Student: A leucine on an exposed strand sits at the heart of this site, on a GIY-YIG nuclease family protein from Sphingomonadales.

The target is: MCALDASGSIAQSGAYLLLITLVEPVPFARAALGRHMLSGHLVYVGSARGAGGITARVARHLRRGKSVRWHVDELTNAAQMITALAVADGDECAIVAQLLKSRLFVPALKGFGSSDCRVCPAHLLKVAR

The starting minibinder is: MSEEEIEREIEEVIRRYRRNRRKGRFSGKIPLIELEPNEEEESEESEEERRRREREEEEILRALLRILLRLLASR

Predicted starting complex, target first:
Amino acid sequence: MCALDASGSIAQSGAYLLLITLVEPVPFARAALGRHMLSGHLVYVGSARGAGGITARVARHLRRGKSVRWHVDELTNAAQMITALAVADGDECAIVAQLLKSRLFVPALKGFGSSDCRVCPAHLLKVAR
Amino acid sequence: MSEEEIEREIEEVIRRYRRNRRKGRFSGKIPLIELEPNEEEESEESEEERRRREREEEEILRALLRILLRLLASR
């Protein structure tokens, strides 16, 4: 729920993207996803609801040294640089679909961040090639 | 939103991003999309490697912004 306009008084719900730059490769392993070394520029797409909205969720992602709660925390804790893009009232799955449709992005690791989404192959993407 | 307006918005957002990249703070009235960089970690990269990485990051951000602005404008 938004009590004020989008000029920044109260955080809006919606979607966000994280551009995560990994200068050093990061090992990532999960039983359902396998073992991988992730590196380079990665794009993670998420959504936020609740009292803190996008602002609170993004602020947490931009911190380092977090106790790992989500898969993406292993990446954001290790990142050289993170840039967040907030999309007020954005739809996480629609954004992923558009990024994939552009052919500029492909899944970085199938199944990452999409456990409750039946249509998206992954919510962690990388630049195609 | 026309294509010209989209490109103008992208350039304005990128200008604010460049300014804020060193401060970690962003302010402005944007109804659709905000960029928020975090504080960059220290690294052993050379200055040339860092500039190349920064250019790559900006190219990706521009692509993301264009796709997102077109998506939102189609509503």

How do they meet?

Tutor: That leucine, target Leu85, touches both a binder strand, which pairs with the target's backbone, and the binder's second helix. These structures and binding effects are all predictions; no binder here has been made or tested.

Student: Binder Glu57 touches target Leu19, Thr21 and His41, while its helix neighbours Ile60 and Ile67 flank target Phe105. If we make E57Y, I60Q and I67L, do we lose affinity?

Tutor: Yes, predicted affinity falls sharply. The binder shifts, its Tyr57 hydrogen-bonds to target Thr83, and its Gln60 misses Phe105. Polar glutamine may suit this greasy patch poorly, but no change is isolated.

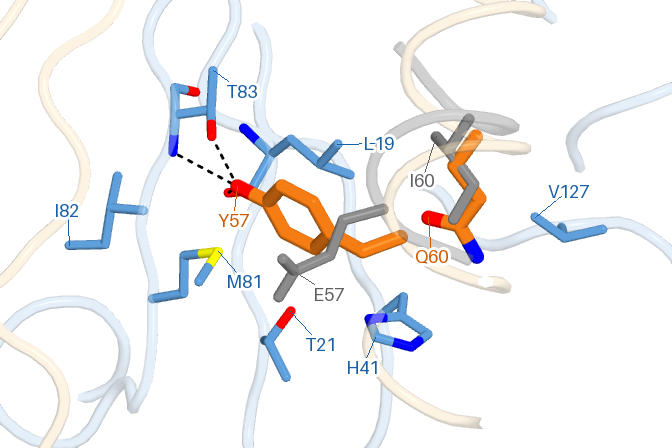
E57Y and I60Q near target Leu19, His41 and Thr83, with old side chains gray, new ones orange and target residues blue. The close-ups each come from a single predicted structure, whose polar contacts are dashed; the text follows the consensus of the predictions, so the two can differ.

Student: Binder Glu40 contacts target Gln80 and Met81, Arg53 meets target Thr21, and Leu61 covers target Leu19, Thr83 and Leu85. Would you expect E40G, R53S and L61I to help engagement?

Tutor: No, predicted engagement seems unaffected. The pose moves, and of those contacts only Leu19 holds firm, suggesting the others are dispensable.

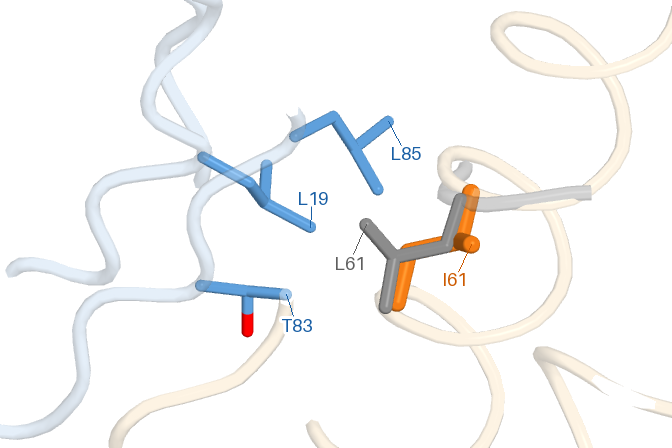
L61I beside target Leu19, Thr83 and Leu85.

Student: The binder strand's Leu35 rests on target Leu85. Would binding be better or worse after L35Q?

Tutor: Neither, it is predicted to be similar. In a shifted pose, the glutamine only grazes target Met81, Ile82 and Thr83.

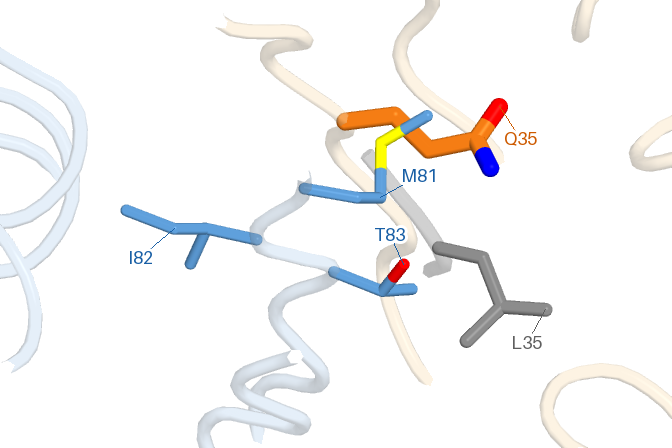
L35Q near target Met81 and Thr83, with the old binder laid onto the new pose.

Student: Binder Glu41 salt-bridges target Arg64, Arg53 meets target Thr21, and Leu64 nestles among target Val43, Leu85, Leu99 and Phe105. Categorise E41A, R53A and L64A together: affinity-enhancing, reducing or neutral.

Tutor: Affinity-neutral, as modelled. The binder shifts and the alanines make little contact, which leaves this tolerance unexplained.

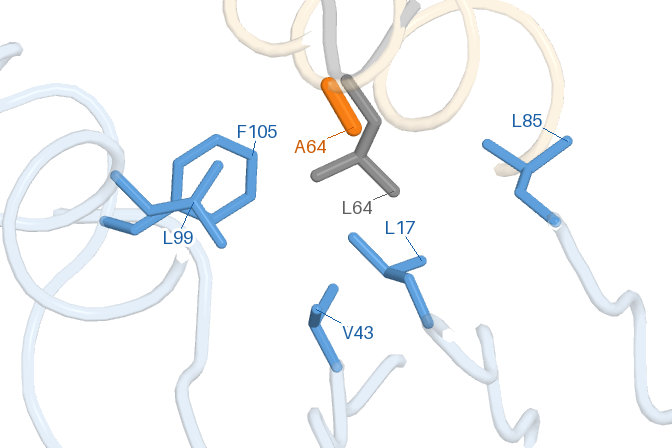
L64A among target Val43, Leu85, Leu99 and Phe105.

Student: Binder Pro31 brushes target Ala88, Glu36 meets target Leu62 and Ala84, and Glu41 holds target Arg64 and Gln80. How should P31V with E36K and E41V rank against the current lead?

Tutor: Level in predicted binding. The strand slides, pairing binder Val31 with target Ala86 and Lys36 with target Ile82, while Val41 makes little contact. New backbone bonds may replace the old.

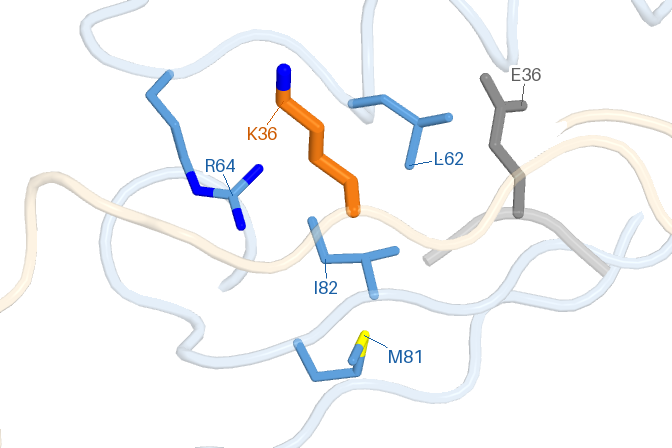
E36K near target Arg64 and Ile82, with the old binder overlaid on the new pose.

Student: Binder Glu57 hydrogen-bonds to target Thr21. If we make E57W alone, do we lose affinity?

Tutor: No, computed affinity is kept. Tryptophan lies against target Leu19 and Met81 and bonds to Thr83. A shift in pose apparently accommodates the large ring.

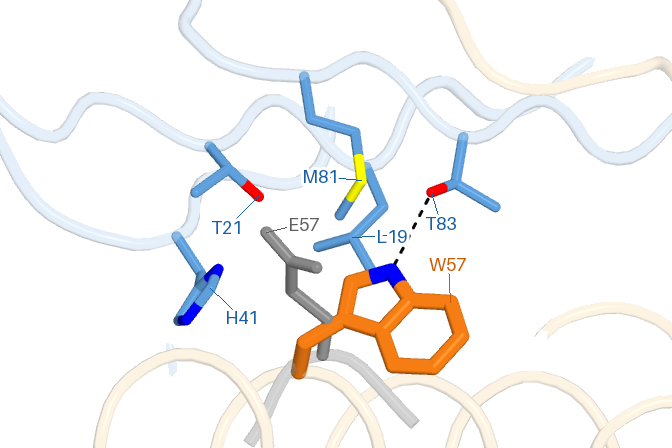
E57W beside target Leu19, Met81 and Thr83.

Student: Binder Glu34 and Glu36 pair with target Ala86 and Ala84, and Leu64 covers the patch around target Leu85. Should E34M, E36R and L64Q help engagement?

Tutor: No, they are predicted to hinder it greatly. The binder docks differently, with its Arg36 near target Arg64 and its Gln64 bonding to target Thr21 and Thr83. Charge repulsion may contribute, as may glutamine's poor fit to a hydrophobic patch that tolerates alanine.

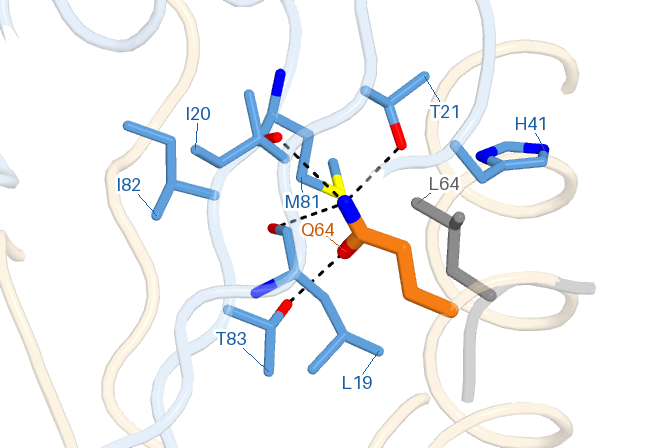
L64Q near target Leu19, Thr21 and Thr83, with the old binder superimposed on the new pose.

Student: Binder Tyr17 bonds to target Thr83, Leu35 touches target Leu85, and Asn38 grips target Ile82's backbone. Better or worse after Y17L, L35W and N38D?

Tutor: Neither, by prediction. Binder positions 17 and 38 let go, but the tryptophan reaches target Ile54, Thr55 and Val58, perhaps compensating.

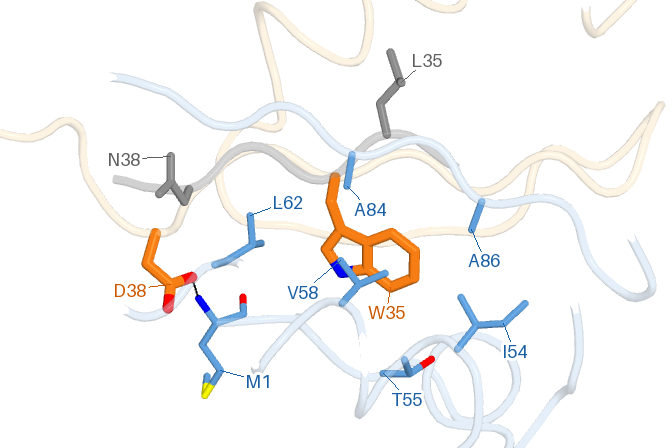
N38D and L35W with target Ile54, Val58 and Leu62.

Student: Binder Glu34 pairs with target Ala86. How would you categorise E34I?

Tutor: Neutral for predicted affinity. Isoleucine adds contact with target Ile10 and keeps the pairing, which uses only backbone atoms.

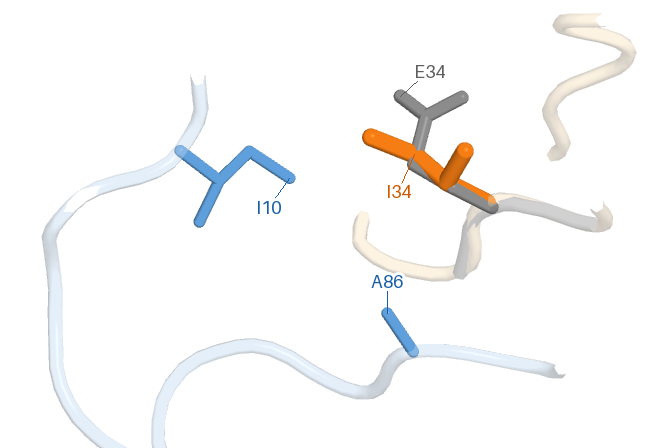
E34I beside target Ile10 and Ala86.

Student: The binder strand's Pro37 skims target Leu62 and Met81 through Thr83. Where should P37L rank?

Tutor: Above the current lead in predicted binding, so it carries forward. Leucine settles against target Met81 and Thr83. It also restores a backbone NH and removes proline's ring constraint, which probably suits a strand.

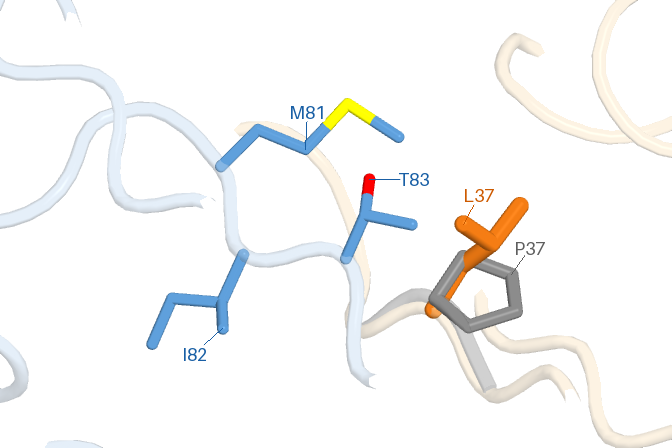
P37L beside target Met81, Ile82 and Thr83.

Student: With that leucine on target Met81 and Thr83, do we lose affinity by making L37W?

Tutor: No, modelled affinity is kept. Tryptophan touches the same pair, so extra bulk seems to add nothing. Leucine stays.

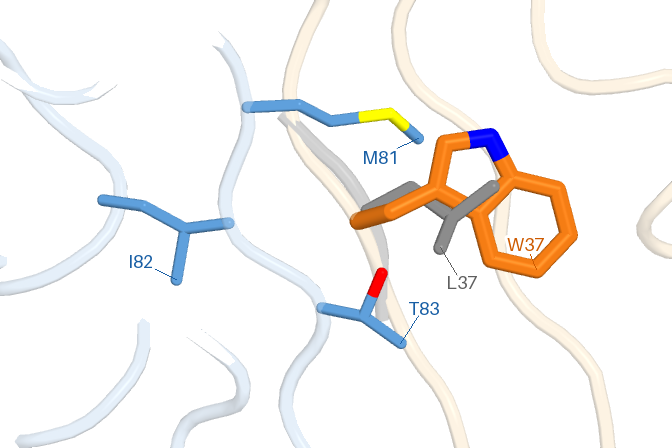
L37W against target Met81 and Thr83.

Student: Binder Asn20 has no stable contact, Glu34 pairs with target Ala86, and Glu41 salt-bridges target Arg64. Would you expect N20D, E34F and E41L to help?

Tutor: Yes, predicted engagement improves, and this becomes the current lead. Binder Phe34 reaches target Leu4, Leu41 lies against target Arg64 and Gln80 with its backbone bonds intact, and Asp20 stays clear. Added nonpolar contact may help, though no single change can take the credit.

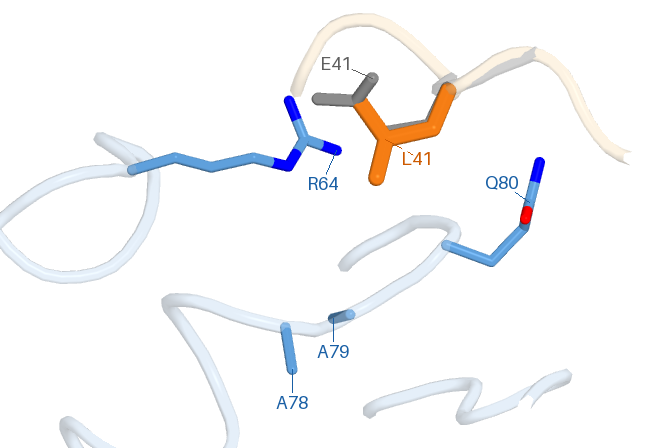
E41L beside target Arg64 and Gln80.

Student: The binder's Leu32, in a loop, shares a backbone bond with target Ala88. Better or worse after L32D?

Tutor: Neither, expected binding is similar. Aspartate loses that bond, which therefore looks optional. The current lead stays.

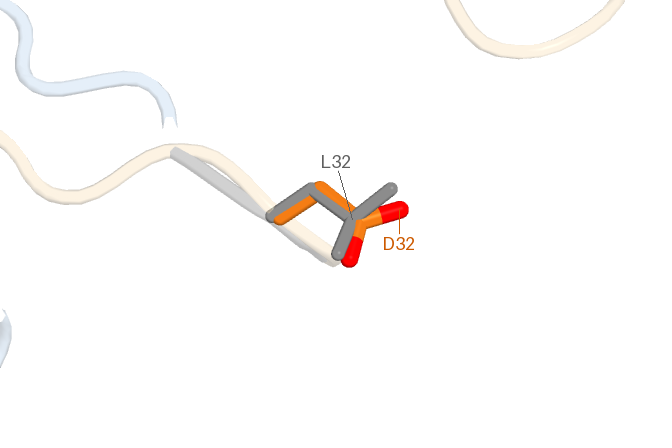
L32D, with no target residue close enough to draw.

Student: Binder Leu35 touches target Leu85, Glu36 pairs with target Ala84, and Leu37 now only brushes the target around Met81. Categorise L35Q, E36P and L37P together.

Tutor: Affinity-reducing, by prediction. Binder Gln35 takes over the Ala84 pairing, Pro36 hardly engages, and Pro37 meets target Met81 and Ile82. Bonds to target Ala86 and Ala88 disappear, plausibly because consecutive prolines distort the strand.

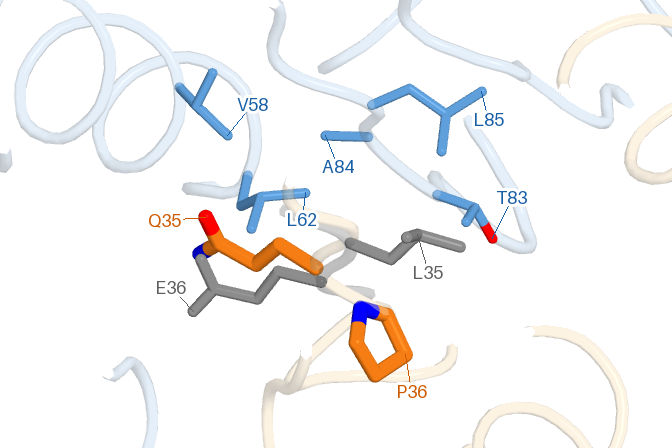
L35Q and E36P near target Leu62, Ala84 and Leu85.

Student: Binder Leu32 and Glu36 pair with target Ala88 and Ala84, while Ile33 grazes target Leu85 and Ala86. How should L32V with I33W and E36I rank?

Tutor: Below the current lead in computed binding. The tryptophan takes over Ala88, the valine disengages, and the new isoleucine meets Leu85. The pairing slips by one residue, perhaps into a poorer fit.

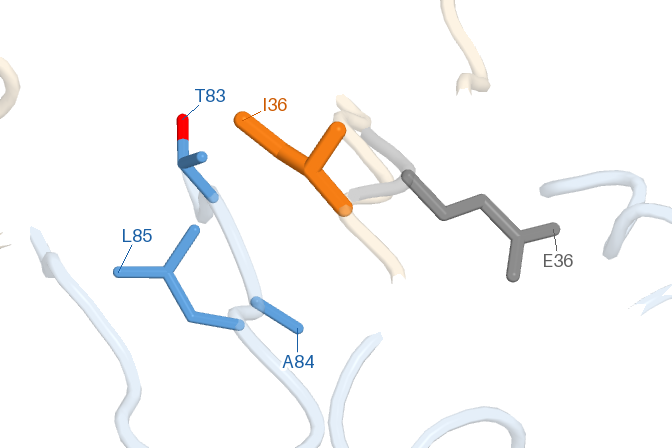
E36I near target Ala84 and Leu85, with the old binder laid onto the new pose.

Student: Binder Leu37 lightly touches target Leu62 and Met81 through Thr83. Better or worse after L37P alone?

Tutor: Worse, the prediction says. Proline contacts Met81, but the binder shifts and its Phe34 loses the pairing with target Ala86. This round suggests backbone geometry matters more here than side-chain contact.

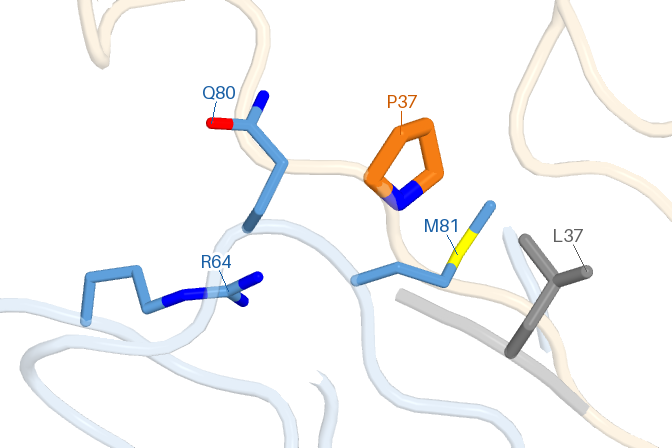
L37P near target Gln80 and Met81, with the old binder overlaid on the new pose.

Student: Glu9, in the binder's first helix, has no lasting target contact. If we make E9L, do we lose affinity?

Tutor: Yes, predicted affinity falls. Leucine also stays off the target, so the contacts don't explain it.

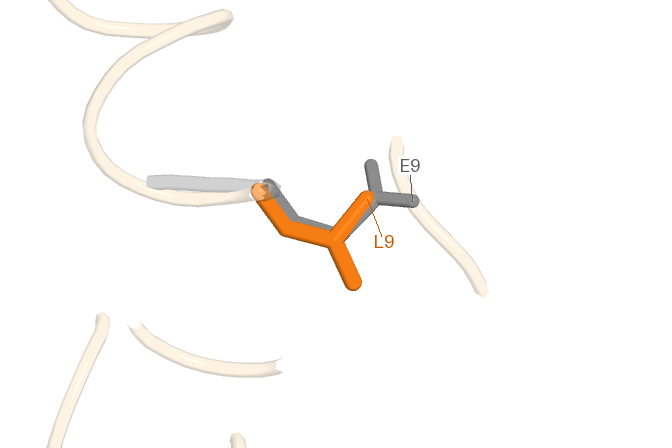
E9L, with no target residue near enough to show.

Student: Which design comes out best?

Tutor: The one carrying P37L, N20D, E34F and E41L, predicted to bind far better than the start: MSEEEIEREIEEVIRRYRRDRRKGRFSGKIPLIFLELNEELESEESEEERRRREREEEEILRALLRILLRLLASR

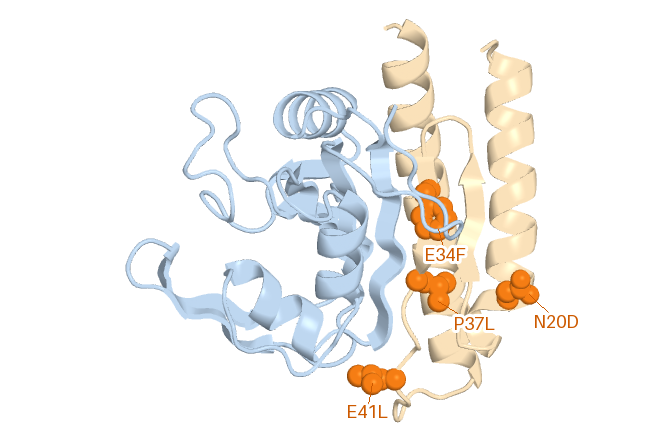
The final complex, with the target pale blue, the binder pale orange and the changed side chains as orange spheres.

Student: What does this target want from a binder?

Tutor: The predictions favor a strand and loop pairing binder positions 34, 36, 38 and 41 with the backbone of target Ala86, Ala84, Ile82 and Gln80. They prefer leucine or tryptophan to proline at binder position 37, and favor Phe34 and Leu41 as a set with Asp20.

Alongside, the binder helix lays nonpolar Ile60, Leu64, Ile67 and Leu68 over target Leu19, Leu85, Ile95, Leu99 and Phe105, while its Glu56 and Glu57 hydrogen-bond to target His41 and Thr21.

The predictions discourage strand prolines and leucine at binder position 9. Glutamine at 60 or 64 and arginine at 36 also look risky, though each appears only in combination with other changes.